Researcher: A proline on a loop, beside a patch of tyrosines and aliphatic side chains, marks this site on the MD-2-related lipid-recognition domain-containing protein from Rotaria socialis.

The target sequence is: MIFISLDDFFTPTDQLSIEKVEANIWPPKRNELLTVSVSGVAKETFMRGNYSKTIVYRKYSLPSILGPLSDLGIDLPTSPGSLRMIIFNATIPEVAPAGQYDIYVKANEQDYAEILCVAISWEF

The starting design, a helical minibinder of 93 residues, is: SEKEDAKDILILYIAFQKEYVEKAKKGELSEQDKKNIKKRADNLLEIVDELNVSKELKDAFYKVIDELKEFAKNPSDESFKKLEETKKLLEKE

Structure prediction before any mutation:
Amino acid sequence: MIFISLDDFFTPTDQLSIEKVEANIWPPKRNELLTVSVSGVAKETFMRGNYSKTIVYRKYSLPSILGPLSDLGIDLPTSPGSLRMIIFNATIPEVAPAGQYDIYVKANEQDYAEILCVAISWEF
Amino acid sequence: SEKEDAKDILILYIAFQKEYVEKAKKGELSEQDKKNIKKRADNLLEIVDELNVSKELKDAFYKVIDELKEFAKNPSDESFKKLEETKKLLEKE
Repeated sequence: MIFISLDDFFTPTDQLSIEKVEANIWPPKRNELLTVSVSGVAKETFMRGNYSKTIVYRKYSLPSILGPLSDLGIDLPTSPGSLRMIIFNATIPEVAPAGQYDIYVKANEQDYAEILCVAISWEF
Repeated sequence: SEKEDAKDILILYIAFQKEYVEKAKKGELSEQDKKNIKKRADNLLEIVDELNVSKELKDAFYKVIDELKEFAKNPSDESFKKLEETKKLLEKE
């Protein structure tokens, strides 16, 4: 378990107080699973919502991946209180080219209020 | 160089499609997943217009775009095989 600094990687939201960002491996390695999670305290019940995940390679944005908030590994609805979301869970391709990688994960709840805005960055 | 960037972009776009094959095998592939794949094809069209690269490399972009659109219709080991073959050709150049 590896803690990633919060100061450089998230934007605070009113709905979810982020306490830590963790990764199973840091920095990421080619051909290895990278699992990144965010832990925090939900201030309200989340009934439903959506996330977007944008991968940026150097200056090129790959298209955003969209999906339901439940895909982040949480059961909805949630009660206010402690919450853990898996914001990235994929094996880094063996052929991943050298350069800067940035991953932006944003999420909103049922009334379209932003609950998560996190970036993770690394370079191969 | 723009040539190296273009090859890296194509390889990366292809490599990230494998997760959709695994979702499809588990019966977990959604309509949103198919839309996400189609967005990647559309994004490559935008990128190819901005690159100053050879006709051969632009043709590779168009080939990958077409293969991604077909892949999105039915993500599977079979439809991914075409993308993988194109990736291997790009890696050799």

How do they fit together?

Modeller: Binder helix 1 lies across target Tyr57, Leu62, Tyr101 and their neighbours, while helix 2 meets that proline, Pro63. The structures are computed, and every effect I describe reflects how a prediction rates the interface, with nothing measured. Each trial is compared with the baseline, the best design so far.

Researcher: The first trial changes binder Asn43 to Lys in helix 2, where the asparagine rests on target Pro63. What happens?

Modeller: Predicted binding is about the same, so the baseline stands. Lysine rests on the same proline, and its charge apparently finds no partner.

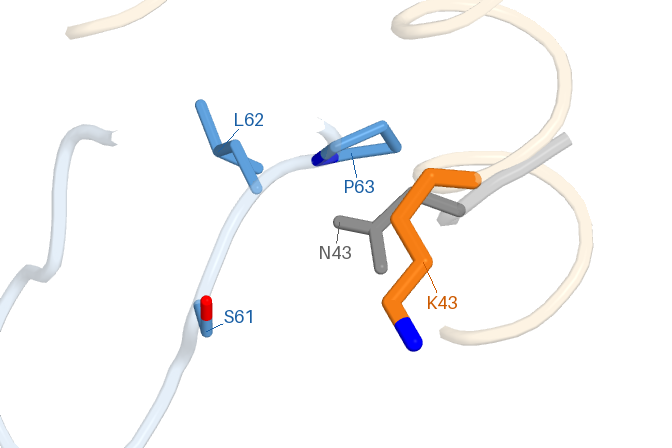
Binder Asn43 to Lys near Leu62 and Pro63, with the old side chain gray, the new one orange and these target residues blue. Throughout, dashed lines are the polar contacts of just the one model drawn; only those that persist from model to model count as bonds in the text.

Researcher: In helix 1, binder Asp5 forms a salt bridge with target Arg58 and hydrogen-bonds to and touches Tyr60. What about Asp5 to Glu?

Modeller: It makes little difference in silico, and Asp5 stays. Glutamate keeps those interactions and also leans on Arg58, so either length of acid seems to fit.

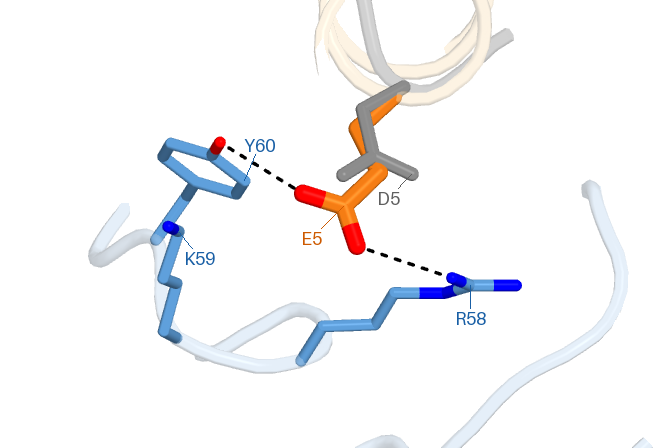
Binder Asp5 to Glu beside target Arg58 and Tyr60.

Researcher: Next come binder Asp5 to Arg, Leu12 to Met and Lys39 to Ala. Asp5 pairs with target Arg58, Leu12 in helix 1 contacts target Tyr57, Leu62 and Tyr101, and Lys39 in helix 2 meets target Pro63.

Modeller: The combination is expected to hurt and is dropped. The new side chains cannot be placed reliably. Arginine might repel target Arg58, but no single mutation can be blamed.

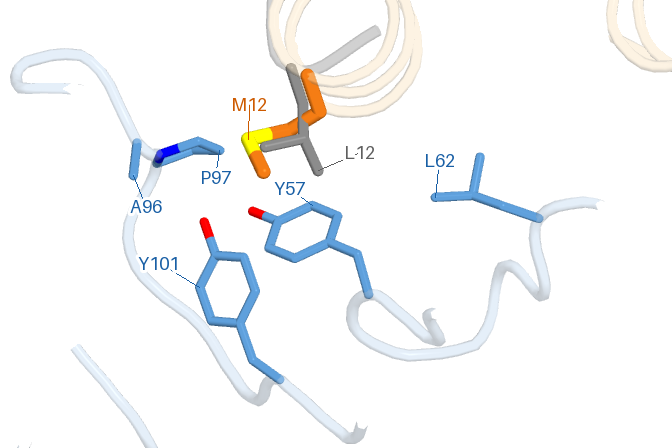
Binder Leu12 to Met among target Tyr57, Leu62 and Tyr101.

Researcher: What about binder Ala15 to Arg and Glu19 to Gln in helix 1, with Gln32 to Glu in helix 2? Ala15 touches target Pro93, Glu19 grazes target Ile65 and Ala90, and Gln32 lies against target Leu66.

Modeller: This variant underperforms in silico, so the baseline holds. Its position on the target is uncertain. Arginine may be too bulky beside Pro93, though the trial does not isolate it.

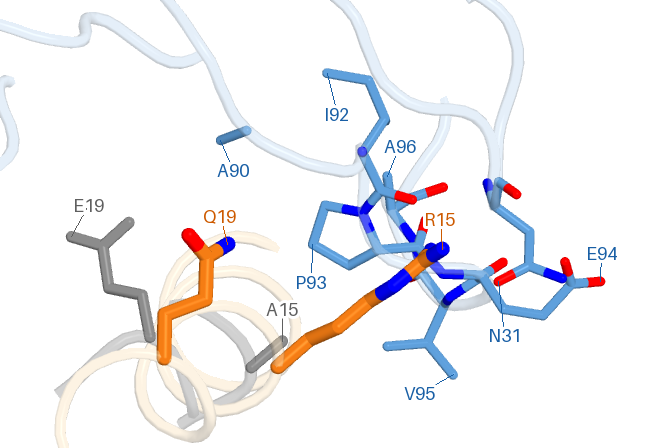
Binder Glu19 to Gln and Ala15 to Arg, laid onto the earlier design's pose, near target Ala90, Pro93 and Val95.

Researcher: Binder Arg40, in helix 2, presses on target Pro63. How does Arg40 to Ser fare?

Modeller: It is predicted to boost binding and joins the baseline. Serine only brushes Pro63, so added contact is not the explanation. Perhaps a long, charged side chain is costly to accommodate against this largely nonpolar loop.

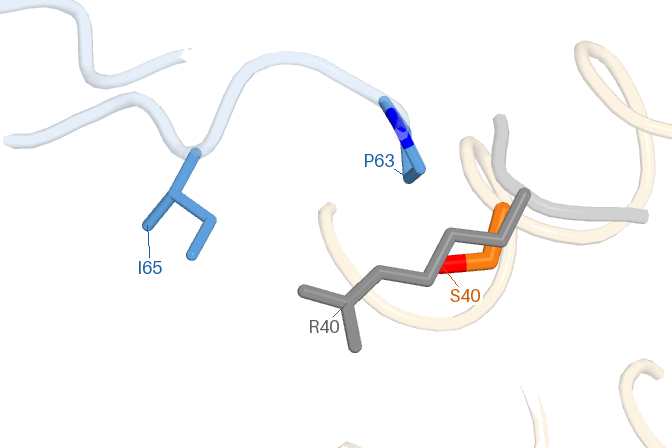
Binder Arg40 to Ser near target Pro63 and Ile65.

Researcher: Binder Leu12 now sits against target Tyr57, Pro97 and Tyr101. What does Leu12 to Ala do?

Modeller: The mutation is predicted to diminish binding and is set aside. Alanine reaches only Pro97, probably leaving the space between the tyrosines unfilled. Binder Asn36 also loses its hydrogen bond to the backbone of target Leu66.

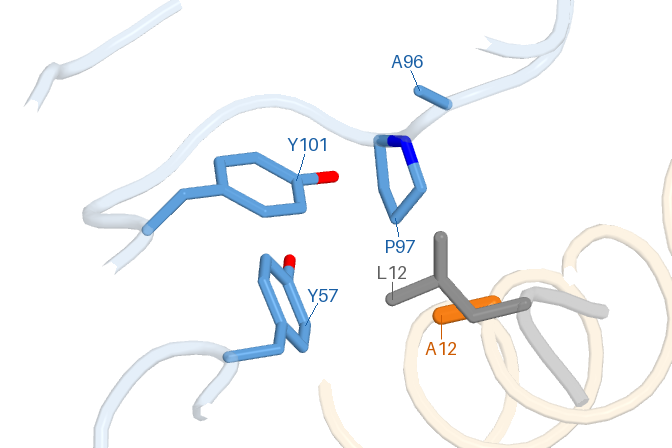
Binder Leu12 to Ala among target Tyr57, Pro97 and Tyr101.

Researcher: Now take binder Asp8 to Asn, Lys87 to Arg and Glu93 to Ile. Asp8 in helix 1 hydrogen-bonds to target Tyr57 and touches it and Pro97. Lys87 in helix 4 skims target Val95, and binder Glu93, in a loop, has no lasting contact.

Modeller: Together they outperform the baseline by a wide margin in silico, and all are carried forward. Asn8 keeps the same contacts, Arg87 settles against Val95, and Ile93 still has no steady partner. Removing charge beside a nonpolar patch may matter, as may covering Val95, but the credit cannot be divided.

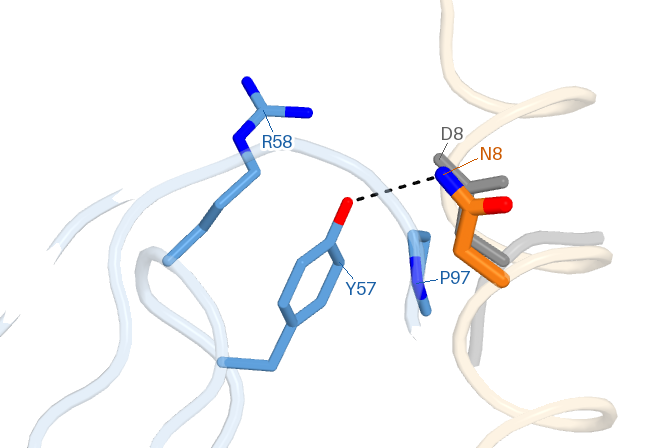
Binder Asp8 to Asn beside target Tyr57 and Pro97.

Researcher: And binder Asp5 to Asn, given the aspartate's salt bridge to target Arg58 and hydrogen bond to Tyr60?

Modeller: No real change in binding is expected, so Asp5 remains. Asparagine hydrogen-bonds to Arg58 and still touches Tyr60, suggesting that the negative charge is dispensable.

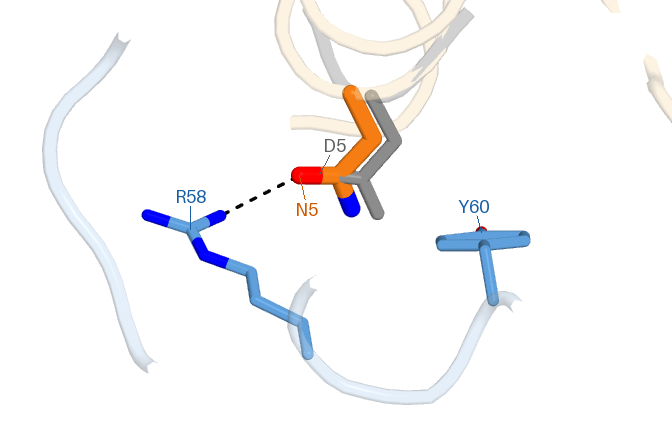
Binder Asp5 to Asn with target Arg58 and Tyr60.

Researcher: In helix 2, binder Asn36 contacts target Ile65 and Leu66, hydrogen-bonding to the latter's backbone. What follows from Asn36 to His?

Modeller: That is expected to help, and His36 enters the baseline. It hydrogen-bonds to the backbone of target Pro63 and lies against Pro63 and Ile65. Binder Tyr13 gains a backbone hydrogen bond at target Ser61, and binder Ile47 reaches target Tyr60, so the benefit may come from how the whole loop is seated.

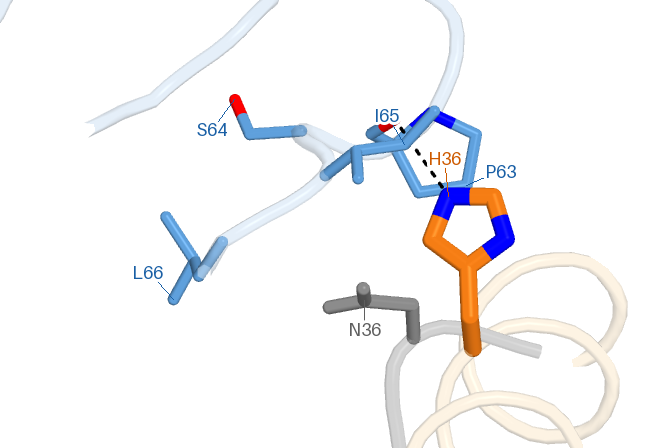
Binder Asn36 to His along target Pro63, Ile65 and Leu66.

Researcher: What about binder Leu12 to Phe, where leucine touches target Tyr57, Pro97 and Tyr101?

Modeller: Phenylalanine outperforms leucine in silico and is kept. It retains those partners and adds target Ile55, Val56 and Leu62. The larger ring probably fills this hydrophobic hollow more completely.

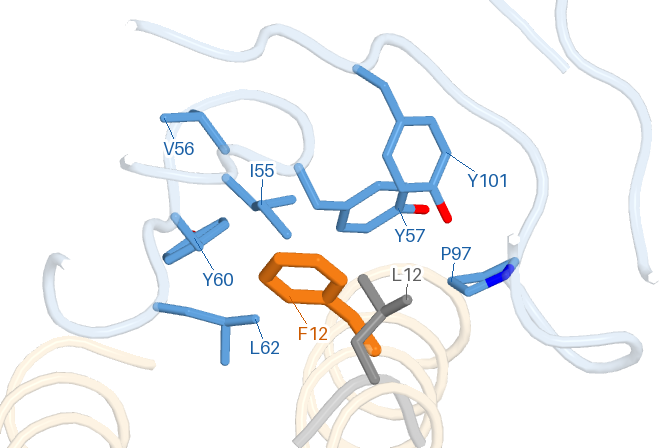
Binder Leu12 to Phe among target Ile55, Tyr57, Leu62 and Tyr101.

Researcher: The next trial combines binder Asp5 to Glu, Tyr13 to Ile and Arg87 to Lys. Asp5 pairs with target Arg58, Tyr13 in helix 1 bonds to the target's Ser61 backbone and touches its Leu62, and Arg87 covers target Val95.

Modeller: The set is predicted to diminish binding sharply and is discarded. Glu5 keeps the salt bridge, but Ile13 has no stable contact and Lys87 hardly reaches Val95. Since Glu5 was neutral earlier, the other mutations are the likelier causes.

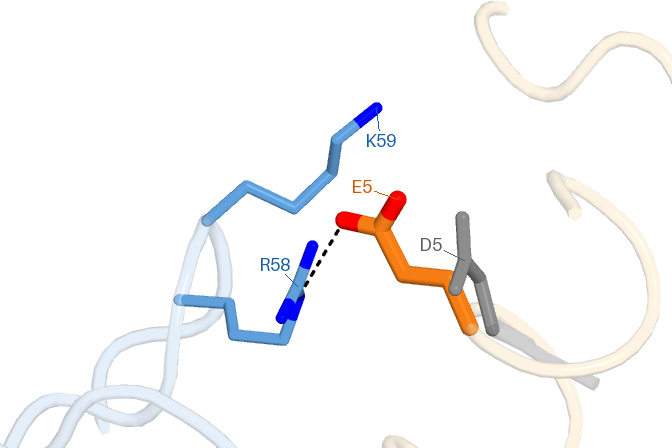
Binder Asp5 to Glu near target Arg58 and Lys59.

Researcher: Binder Phe12 occupies the hollow around target Ile55, Tyr57 and Tyr101. How does Phe12 to His compare?

Modeller: It underperforms badly in silico, so Phe12 stays. Histidine gains a hydrogen bond to Tyr101 but loses target Ile55 and Val56. That bond probably cannot repay the cost of burying a smaller, polar ring among nonpolar groups.

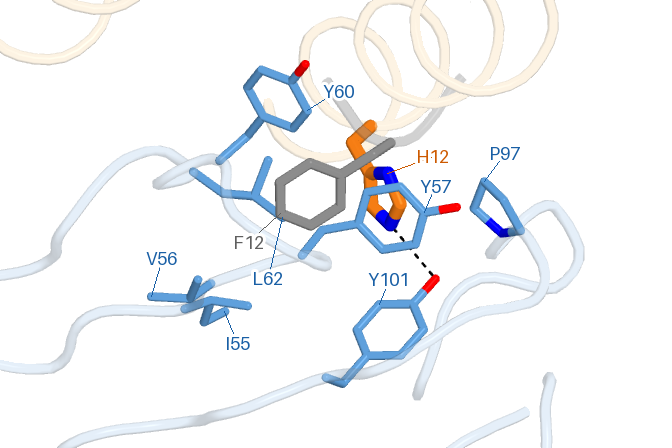
Binder Phe12 to His among target Ile55, Val56, Tyr57 and Tyr101.

Researcher: Binder Ile9, in helix 1, leans on target Tyr60. What about Ile9 to Trp?

Modeller: It is expected to hurt a great deal and is not kept. Tryptophan touches target Tyr57, Tyr60 and Leu62, but the binder shifts, and its Phe12 loses target Val56 and Tyr57. The added bulk seems to lever Phe12 out of place.

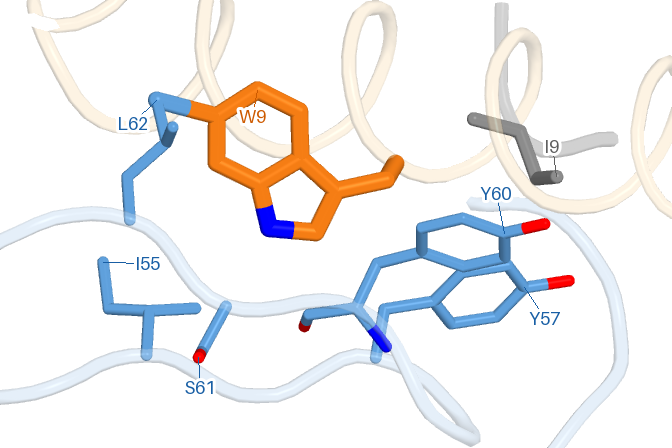
Binder Ile9 to Trp beside target Tyr57, Tyr60 and Leu62.

Researcher: Binder His36 bonds to the target's Pro63 backbone and touches its Ile65. What does the reversal, His36 to Asn, do?

Modeller: Predicted binding hardly moves, and the baseline keeps His36. Asparagine now touches Pro63 and bonds to the backbone of target Ser64. Histidine's earlier advantage may therefore depend on the surrounding design, which now includes Phe12.

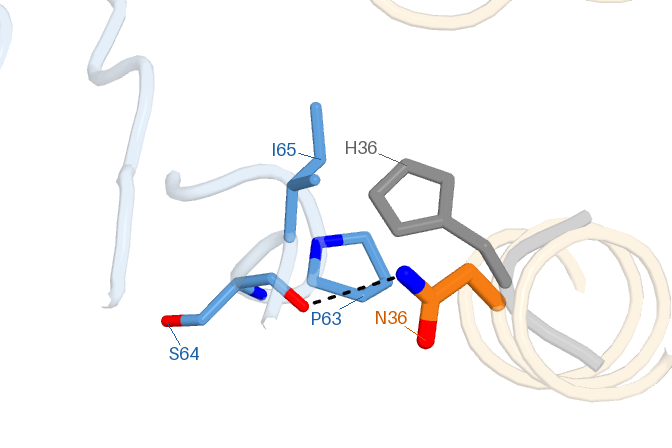
Binder His36 to Asn along target Pro63, Ser64 and Ile65.

Researcher: And binder Ala15 to Met, where alanine meets target Pro93 and Val95?

Modeller: The two are about level in silico, so alanine remains. Methionine contacts target Pro93, Ala96 and Tyr101, while binder Phe12 and Phe16 give up some packing. The gains and losses may cancel.

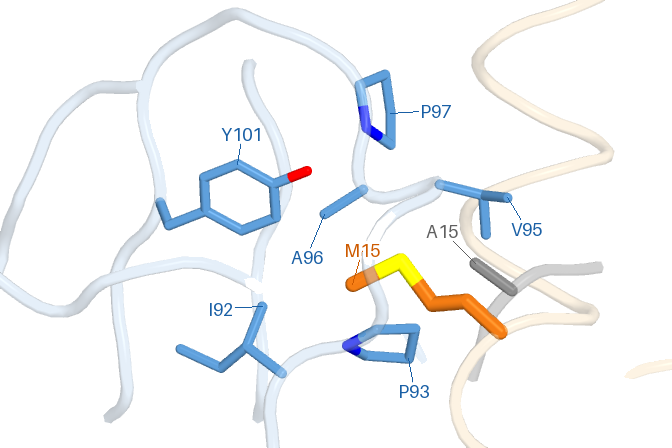
Binder Ala15 to Met near target Pro93, Ala96 and Tyr101.

Researcher: Consider binder Phe16 to Trp, His36 to Ile and Asn43 to Tyr. Phe16 in helix 1 contacts target Ile55, Leu62, Pro93 and Tyr101, while His36 and Asn43 bond to the target backbone at Pro63 and Ser61, respectively.

Modeller: The set is expected neither to help nor to hurt, leaving the baseline unchanged. Trp16 trades target Tyr101 for Phe88 and Ile92. Ile36 and Tyr43 lie against the loop without those hydrogen bonds, so nonpolar contact may be compensating.

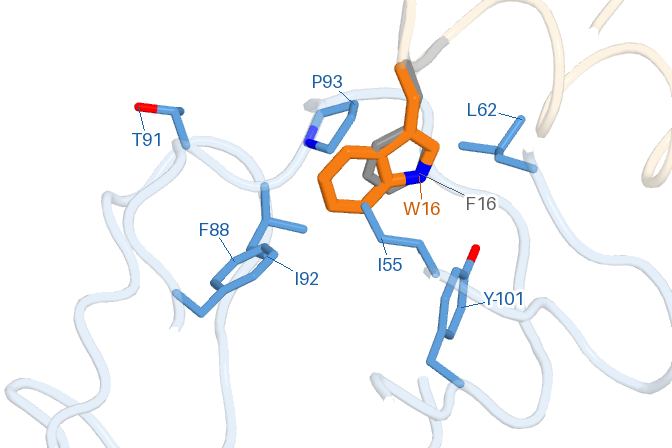
Binder Phe16 to Trp among target Ile55, Phe88, Ile92 and Pro93.

Researcher: What about binder Phe12 to Leu, His36 to Asn and Ser40 to Arg together? Phe12 fills the hollow by target Tyr57, and the others touch target Pro63.

Modeller: They are predicted to diminish binding greatly, and none is retained. Leu12 misses target Ile55, Val56 and Leu62, Asn36 bonds to the target's Leu66 backbone, and Arg40 lies on target Pro63 and Ile65. The single mutations suggest that positions 12 and 40 matter most here.

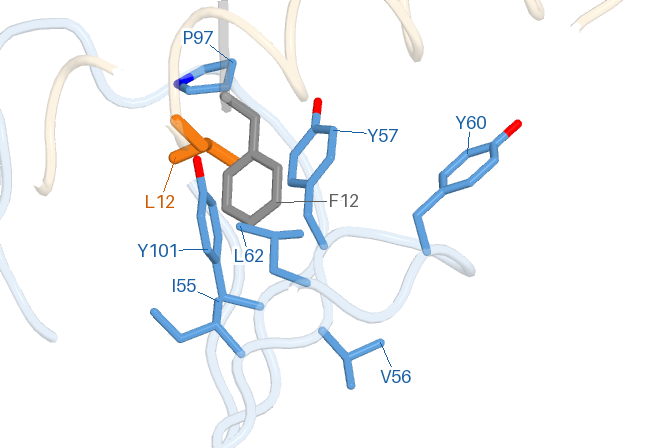
Binder Phe12 to Leu among target Ile55, Val56, Tyr57 and Leu62.

Researcher: Binder Lys39 rests on target Pro63. Does Lys39 to Glu change anything?

Modeller: Very little in silico, so Lys39 stays. Glutamate rests on the same proline, a contact that probably uses the side chain's carbons regardless of charge.

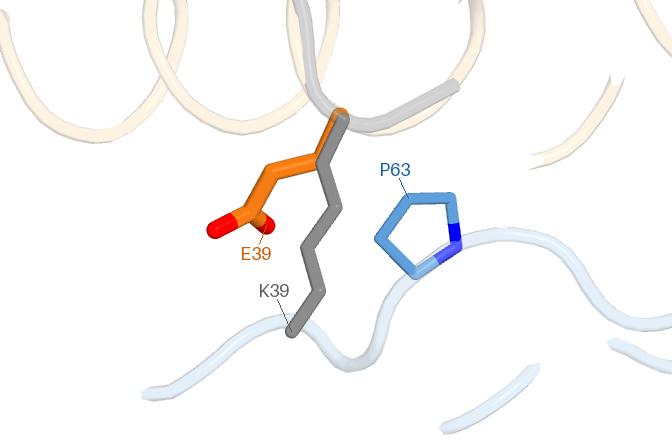
Binder Lys39 to Glu against target Pro63.

Researcher: And binder Tyr13 to Phe? The tyrosine touches target Leu62 and bonds to the target's Ser61 backbone.

Modeller: Modelled binding is much the same, and Tyr13 is retained. Phenylalanine loses the hydrogen bond but keeps Leu62, suggesting that the ring matters more than the hydroxyl.

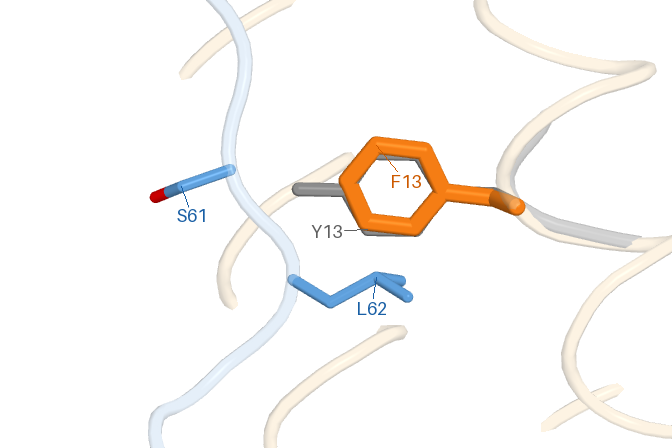
Binder Tyr13 to Phe beside target Ser61 and Leu62.

Researcher: Which design comes out best overall?

Modeller: The one carrying Asp8 to Asn, Leu12 to Phe, Asn36 to His, Arg40 to Ser, Lys87 to Arg and Glu93 to Ile. It far outperforms the start in silico, and its interface is predicted with confidence.

Its sequence is: SEKEDAKNILIFYIAFQKEYVEKAKKGELSEQDKKHIKKSADNLLEIVDELNVSKELKDAFYKVIDELKEFAKNPSDESFKKLEETRKLLEKI

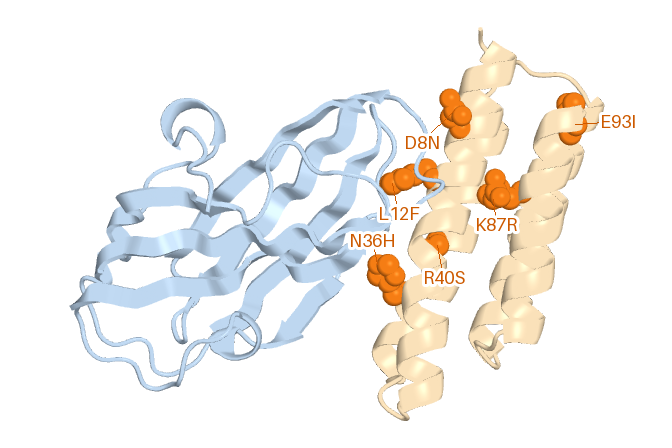
The whole final complex, with the target pale blue, the binder pale orange and side chains that differ from the start as orange spheres.

Researcher: So what does this target want from a binder?

Modeller: The predictions favor a nonpolar, aromatic face on helix 1. At its centre, binder Phe12 fills the hollow lined by target Ile55, Val56, Tyr57, Leu62, Pro97 and Tyr101, flanked by rings at binder positions 13 and 16. Against the target's Pro63 loop, they favor a small serine over arginine at binder position 40, with histidine or, in some settings, asparagine at 36 bonding to the backbone. Binder Asn8, Arg87 and Ile93 are favored as a group.

The binder's edges look more permissive: position 5 accepts Asp, Glu or Asn beside target Arg58, 39 takes either charge, and 43 tolerates lysine. The predictions argue against a small or polar residue at 12, tryptophan at 9, and giving up the ring at 13 together with Arg87. An extra contact or hydrogen bond is not favored when it disturbs the central hydrophobic packing.